A glutamate near the end of a helix sits in the middle of this binding site, with a loop on one side and an acidic strand nearby. It belongs to a bacterial DPH-type MB domain-containing protein, and the binder is an antibody Fv. All structures here are predicted, and each effect comes from comparing computed interfaces rather than from measurement.

Target: MNIVYDSDLSDELKPSVEEVIKESITEPCSCGCDEIYVSIQDGNKIDVKCYDCGTSYFELEVEIEEEEIAT

Starting Fv: VH: EVQLQESGPGLVQPSQSLSITCTVSGFSLTENNVHWVRQSPGKGLEWLGVIFSVGLRTYNAAFISRLSISKDNSKSQVFFKMNSLQTNDTAIYFCVRSEKGGRELDYWGQGTLVTVSA VL: DVLMTQTPLSLPVSLGDQASISCRSSQTLRDSKGNYLLEWYLQKPGQSPKLLIYKASNRFSGVPDRFSGSGSGTDFTLKISRVEAADLGVYYCFQSLRKPYTFGGGTKLEIK

Predicted structure:
């Protein structure tokens, strides 16, 4: 299983995301692809999907320190 | 010995938020995952989500718009928050462990009953 | 979502009987390593569920050998060779292959 990260995903998050993916995904996509594409949206929503067909496996949430967000 | 214990409000009015604290002992939150499961007469057992040992979390899509799970590793506490409760959210809420790298829900808390009543 | 269907809903027995509980999934529970990600739980009255069987056929620590799990693909069975009073309660199957993880509706094991 290969994991392809979008360029916007920080290197700091990759080890944690990889650990969760290896724990959570133990079968290829129904389309037969075993490559996984990981992207981040809104700075805190990580989408984990099949590289070929784009079917989402699940979405991960990153914890954000809310005081830093408040402005 | 592995233990999990939920502490919640018991009674909640409709449209209010629910907060439950799960206090764990006998294992580390840095080496284990914590799931939330509820049990109700109408829907039986429902898996709600998980916070992974590494701090990432994922939720059942049916609850993702109103559910938040967080934790404090040093206090051995996991926090569950669900917004906009309605009467059909009346259930026993459990926190449940799985080991890092596994998926088996091996040790359950005793559960806390949450009643949503006008 | 993976639908988990248990039969029967209620299973009346006498102590010492053999009991057999069925669980069917709407899709295969087999992972890439050949494991079936299917668990069995017992919930005794007034208690939380307790893990009995994991990966379809492995007994969890402390579970008596009169409990056995079997099955493959979409069809799974829990057997109790000689029912004791401590075995009474509701049995649930559970799948952890695909999120959201899902439970069966339960089978109540009770005295005739």
């Amino acid at each position: 299983m290969n994991i392809v990260y979008d360029s916007d995903l920080s290197d700091e998050l990759k080890p944690s995301v990889e650990e969760v993916i290896k724990e959570s995904i133990t079968e290829p996509c129904s389309c037969g692809c075993d490559e996984i594409y990981v992207s981040i949206q809104d700075g805190n929503k990580i989408d984990v999907k099949c590289y070929d067909c784009g079917t989402s496996y699940f979405e991960l949430e990153v914890e954000i320190e809310e005081e830093e967000i408040a402005t | 010995e592995v233990q999990l214990q939920e502490s919640g409000p018991g009674l909640v009015q409709p449209s209010q938020s629910l907060s439950i604290t799960c206090t764990v002992s006998g294992f580390s939150l840095t080496e284990n995952n914590v799931h939330w499961v509820r049990q109700s007469p109408g829907k039986g057992l429902e898996w709600l989500g998980v916070i992974f040992s590494v701090g990432l979390r994922t939720y059942n899509a049916a609850f993702i718009s109103r559910l938040s799970i967080s934790k404090d590793n040093s206090k051995s506490q996991v926090f569950f928050k669900m917004n906009s409760l309605q009467t059909n959210d009346t259930a026993i809420y459990f926190c449940v462990r799985s080991e890092k790298g596994g998926r088996e829900l091996d040790y359950w808390g005793q559960g806390t009953l949450v009643t949503v009543s006008a | 979502d993976v639908l988990m269907t248990q039969t029967p809903l209620s299973l009346p027995v006498s102590l010492g009987d053999q009991a057999s509980i069925s669980c069917r999934s709407s899709q295969t529970l087999r992972d890439s390593k050949g494991n079936y990600l299917l668990e069995w739980y017992l919930q005794k009255p007034g208690q939380s569920p307790k893990l009995l069987i994991y990966k379809a056929s492995n007994r969890f620590s402390g579970v008596p050998d009169r409990f056995s799990g079997s099955g493959s693909g979409t069809d799974f069975t829990l057997k109790i060779s000689r029912v004791e009073a401590a075995d009474l309660g509701v049995y649930y199957c559970f799948q952890s292959l695909r999120k959201p993880y899902t439970f069966g509706g339960g089978t109540k094991l009770e005295i005739k």

Numbering runs sequentially along each chain, not by an antibody scheme. The central glutamate is target E23, which heavy N33 and G101 hold by hydrogen bonds. CDR-H2 covers the helix at target S16, V17 and V20 and reaches the strand at target E59 to V62. Heavy R103 and the light chain meet the stretch from target S24 to E27.

The first candidate carries light K99H, in CDR-L3, and predicted affinity rises. The lysine hydrogen-bonds to target S24 and lies against target F58. Histidine gives up the hydrogen bond but stays against F58, while heavy R103 gains contact with target T26. A ring probably suits this aromatic neighbour better than a flexible, charged chain does. This becomes the running best.

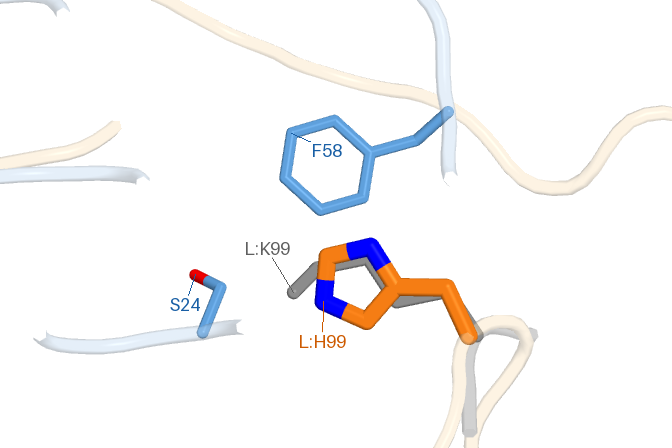
Light K99H beside target S24 and F58, with the old side chain gray, the new one orange and the target's residues blue. Dashes in these pictures mark polar contacts in a single prediction; the discussion ignores those that don't recur across predictions.

Heavy N33H, in CDR-H1, leaves computed binding about level. Histidine preserves the hydrogen bond to target E23 and adds packing against it, but heavy F52 loses touch with E23 and heavy R103 no longer rests on target T26. Either hydrogen-bond donor appears to serve, and asparagine stays.

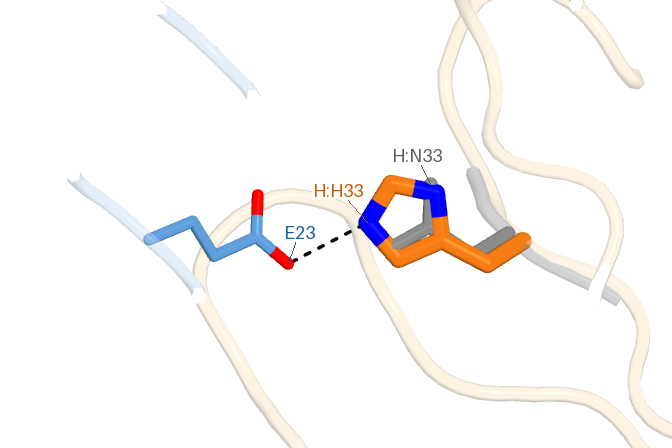
Heavy N33H with target E23.

With heavy R57N, in CDR-H2, predicted affinity falls sharply. Arginine lies along target E61 and E63 and forms salt bridges with them. Asparagine retains only the main-chain hydrogen bond to E61, which does not depend on the side chain. The size of the loss suggests that this acidic stretch needs a long, positive partner, so R57 remains.

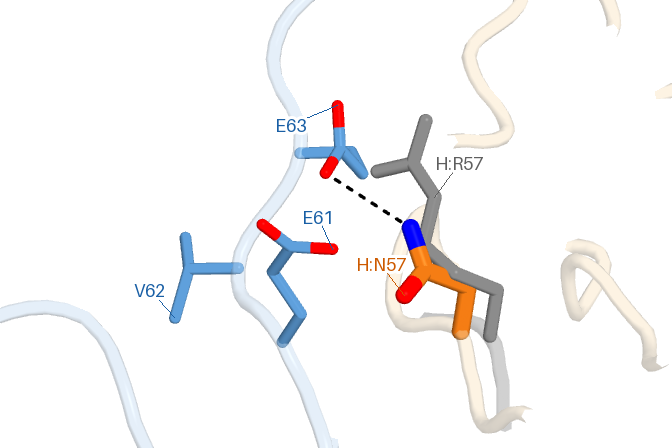
Heavy R57N with target E61, V62 and E63.

Heavy F52E, also in CDR-H2, is expected to be a much weaker binder. Phenylalanine covers target V20 and E23 on the helix. With glutamate the complex cannot be placed reliably, so there are no new contacts to interpret. Losing the ring is a plausible cause, perhaps aggravated by a negative charge beside E23. The mutation is discarded.

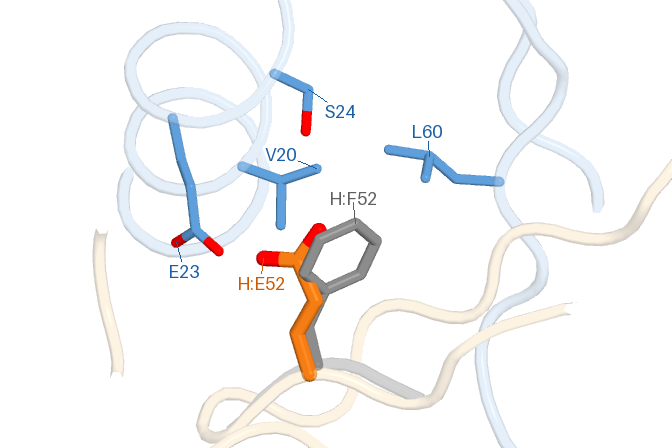
Heavy F52E laid onto the earlier design's pose, with target V20, E23, S24 and L60.

The next candidate combines light K33N and light R98K, and it scores about the same as the running best. Light position 33, in CDR-L1, has no consistent contact with the target in either form. In CDR-L3, lysine reproduces the packing and salt bridge that arginine makes with target E27, so either positive side chain seems adequate in this setting. Neither mutation is kept.

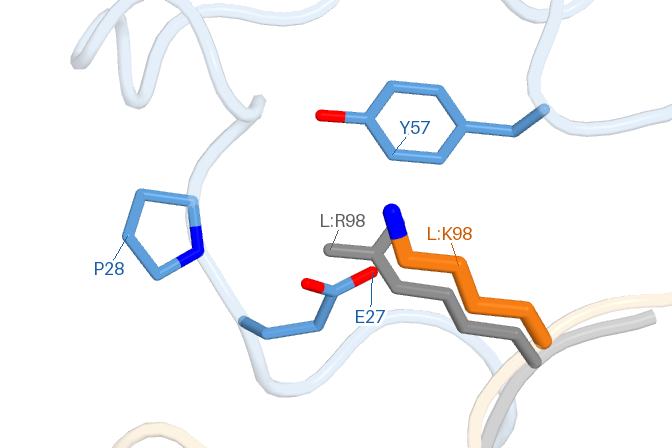
Light R98K with target E27, P28 and Y57.

For heavy F52I, computed binding goes down steeply. The phenylalanine's contacts with target V20 and E23 again give way to a complex with no dependable arrangement. Isoleucine is nonpolar and uncharged, so charge repulsion cannot be the whole explanation for losses at this position. The broad, flat shape of the ring probably matters, and F52 stays.

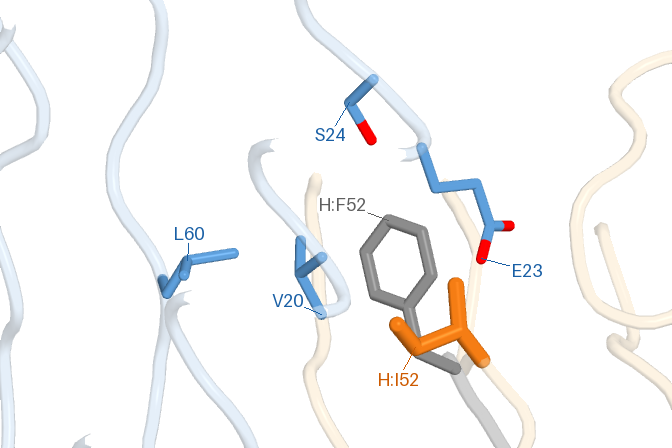
Heavy F52I superimposed on the earlier design's pose, with target V20, E23, S24 and L60.

When heavy G102E is paired with light R98K, predicted affinity falls. Heavy position 102, in CDR-H3, only grazes target E23 before and after. This time light K98 fails to form the salt bridge to target E27, and heavy K100 loses its own to target E19, although heavy I64 picks up contact with target E59. Because R98K appeared earlier without a penalty, suspicion rests on the glutamate added near an acidic helix, but it is not tested alone. Both are dropped.

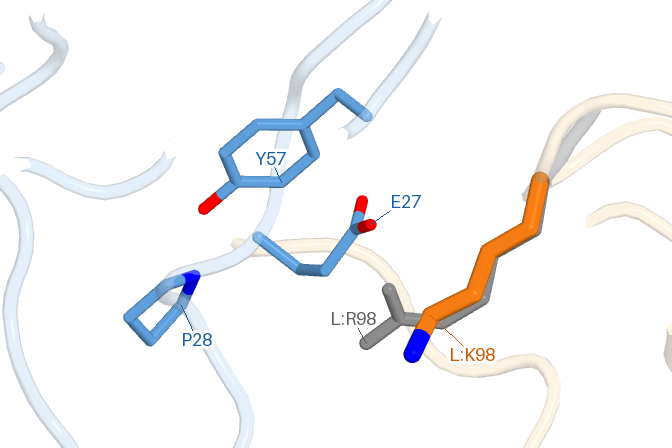
Light R98K, shown with target E27, P28 and Y57.

Heavy G102L together with light L37W scores above the running best. Heavy L102 is at the fringe of target E23, as the glycine was, and light W37 in CDR-L1 merely brushes target T26, as the leucine did. The visible change lies nearby, where light D31 gains a hydrogen bond to T26 and heavy R103 stops packing against it. The larger side chains may steady the binding loops, but their own contacts do not explain the gain, and neither can be credited separately. Both are carried forward.

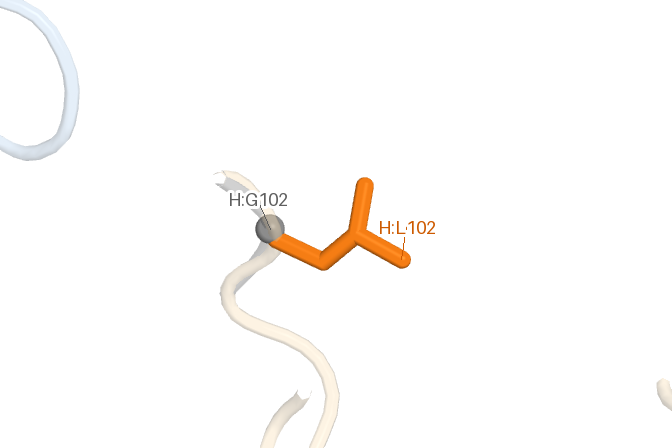
Heavy G102L, with no target residue close enough to be drawn.

A candidate with heavy G101V and light R98Y is expected to be a far weaker binder. The backbone of heavy G101, in CDR-H3, hydrogen-bonds to target E23, and with valine that bond is absent here. Tyrosine cannot replace the arginine's salt bridge to target E27 and finds no lasting contact. CDR-L1 also shifts: light D31 leaves target T26 and comes close to the like charge of E27, while light S32 trades its main-chain pairing with T26 for a bond to E27. Either mutation could contribute, and neither is retained.

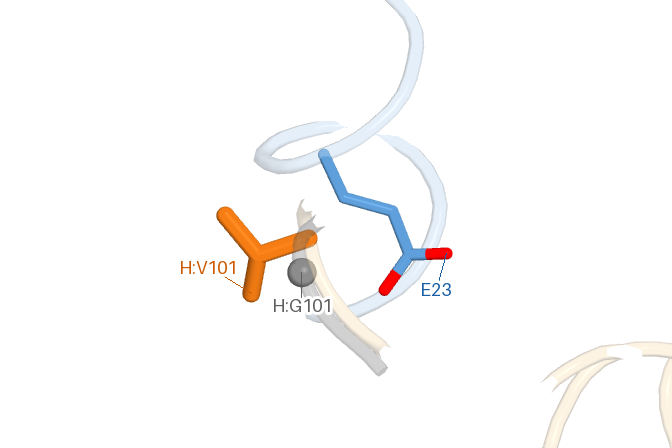
Heavy G101V with target E23.

Light L97I and light H99F change CDR-L3 together, and computed binding goes up. Isoleucine rests against target E27 much as leucine did. Phenylalanine keeps the contact with target F58 and extends it to target S24. That fits the earlier hint that light position 99 favors a ring over a charge, though the isoleucine may share the credit. The pair joins the running best.

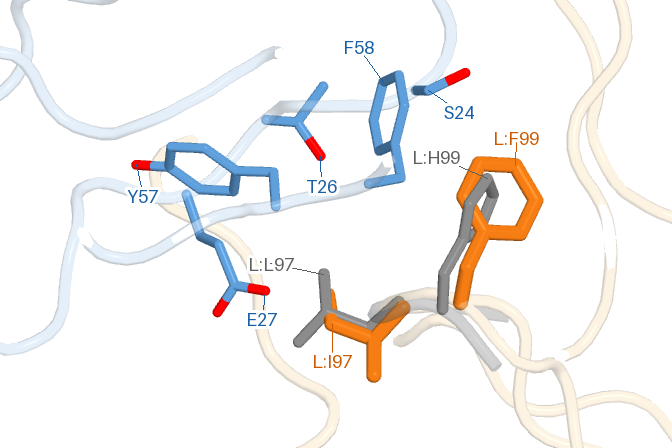
Light H99F and L97I with target S24, T26, E27, Y57 and F58.

Combining heavy G55K with heavy G101V gives a candidate that scores below the running best. In CDR-H2, the glycine hardly reaches target E61, whereas the lysine makes a main-chain hydrogen bond with target E63. Heavy K71 also bonds to E63, but heavy R57 loses its salt bridge there, heavy Y59 stops packing on E61, and heavy F52 slips off target E23. The new bonds apparently do not repay these losses. Heavy V101 keeps the backbone bond to E23 this time, so valine does not always break it, and its share of the decline is unclear. Both glycines stay.

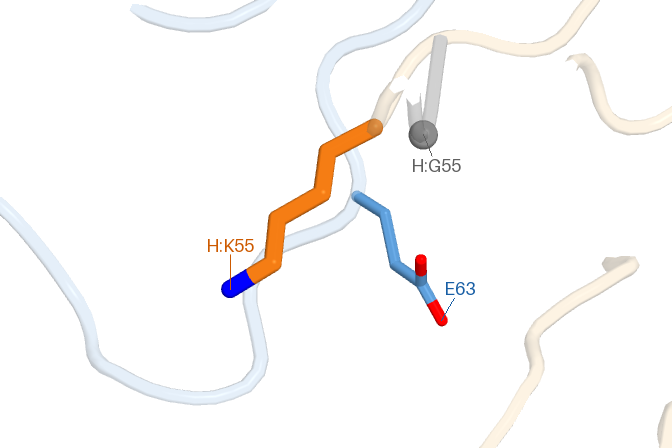
Heavy G55K with target E63.

Heavy R103T, in CDR-H3, makes predicted affinity fall. Arginine reaches the end of the helix, hydrogen-bonding to the backbone of target E23 and S24 and to target T26. Threonine is too short for this and only skims E23. Light W37 now presses on T26, but light D31 loses its hydrogen bond to that residue and light S32 its main-chain pairing. The arginine seems to support the neighbouring light-chain contacts as well as its own, and it is kept.

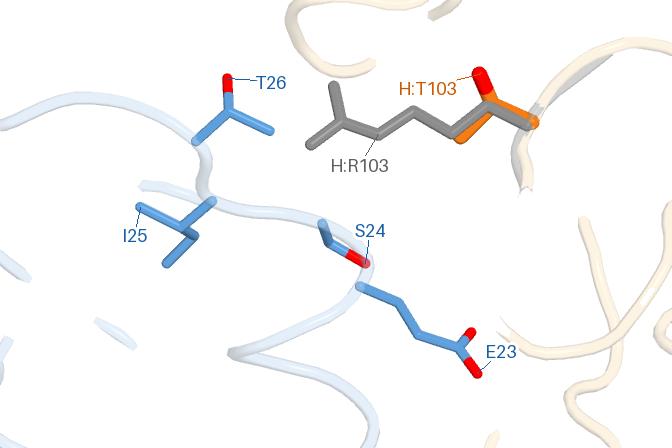
Heavy R103T with target E23, S24, I25 and T26.

With heavy R103S, computed binding goes down as well. Serine makes no persistent contact in place of the arginine's network. Light W37 again meets target T26 while the same D31 and S32 bonds disappear, and light I97 comes away from target E27. Carbonyl oxygens at the end of a helix welcome a positive donor, which probably explains why neither small hydroxyl side chain can substitute. R103 remains.

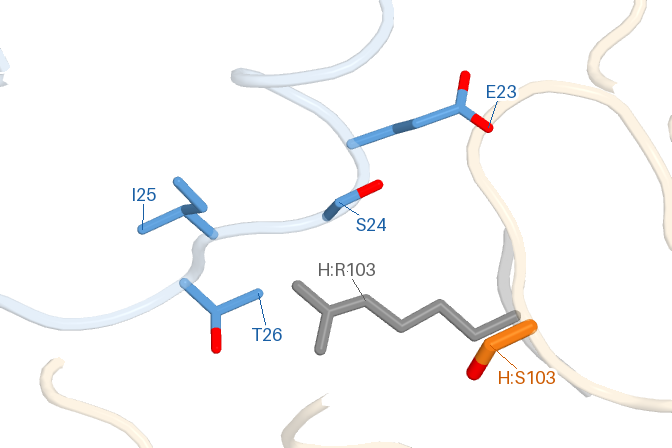
Heavy R103S with target E23, S24, I25 and T26.

Light D31E, in CDR-L1, brings no clear change in predicted affinity. Glutamate hydrogen-bonds to target T26 and lies against it just as aspartate does, although heavy F52 loses contact with target E23. The position appears to accept a carboxylate at either length, and the running best keeps aspartate.

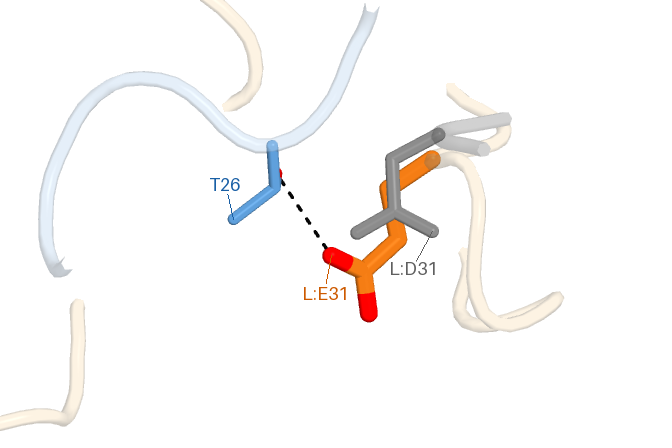
Light D31E with target T26.

The candidate with heavy F52S scores far below the running best. Serine is too small to cover target V20 and E23 as phenylalanine does, and the prediction yields no trustworthy placement. Acidic, branched nonpolar and small polar replacements all share this result, which points to the missing ring as the common cause. The mutation is not kept.

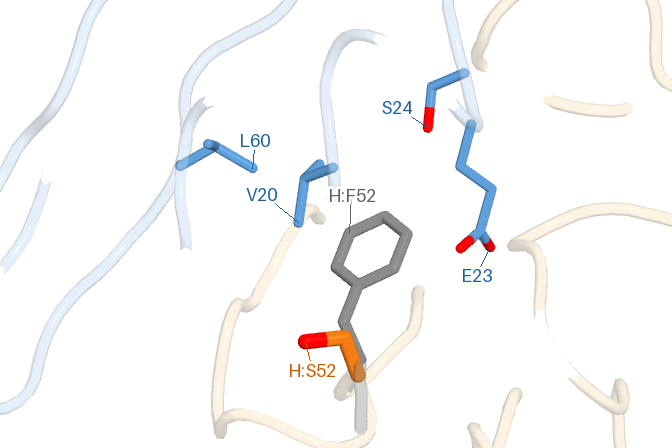
Heavy F52S overlaid on the earlier design's pose, with target V20, E23, S24 and L60.

The best design overall carries heavy G102L and light L37W, L97I and K99F, the last reached by way of histidine. It is expected to be a much stronger binder than the starting Fv, and its interface is predicted with confidence.

Final Fv: VH: EVQLQESGPGLVQPSQSLSITCTVSGFSLTENNVHWVRQSPGKGLEWLGVIFSVGLRTYNAAFISRLSISKDNSKSQVFFKMNSLQTNDTAIYFCVRSEKGLRELDYWGQGTLVTVSA VL: DVLMTQTPLSLPVSLGDQASISCRSSQTLRDSKGNYWLEWYLQKPGQSPKLLIYKASNRFSGVPDRFSGSGSGTDFTLKISRVEAADLGVYYCFQSIRFPYTFGGGTKLEIK

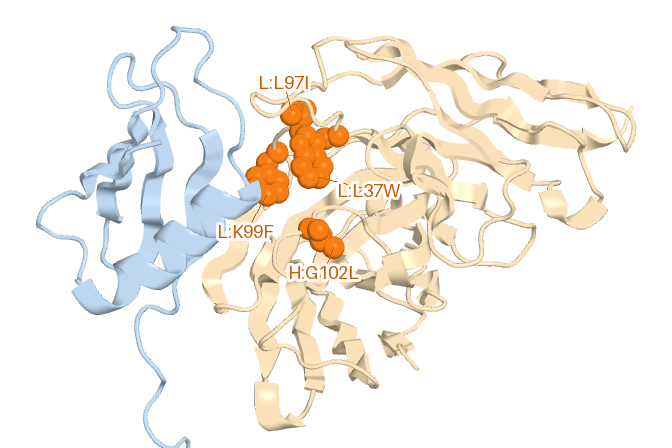
The whole final complex, with the target pale blue, the binder pale orange and the side chains that differ from the start as orange spheres.

Against this target, the predictions favor an aromatic ring at heavy 52 over target V20 and E23, arginine at heavy 57 along target E61 and E63, and arginine at heavy 103 where the helix ends. Every replacement tried at these positions lowers computed binding. Heavy L56 supplies nonpolar contact with the helix and strand throughout, though it is never varied. On the light chain, the predictions favor a ring at 99 against target F58 and appear to prefer a positive side chain at 98 facing target E27. Heavy L102 with light W37, and light I97 with F99, are supported as pairs.

There is latitude at heavy 33, where asparagine or histidine bonds to target E23, and at light 31, where either acid bonds to target T26. The clearest things to avoid are removing the heavy F52 ring and shortening either heavy-chain arginine. Less certainly, since the evidence comes from combined mutations, the predictions also argue against an acid at heavy 102, tyrosine at light 98, and replacing the glycines at heavy 55 and 101.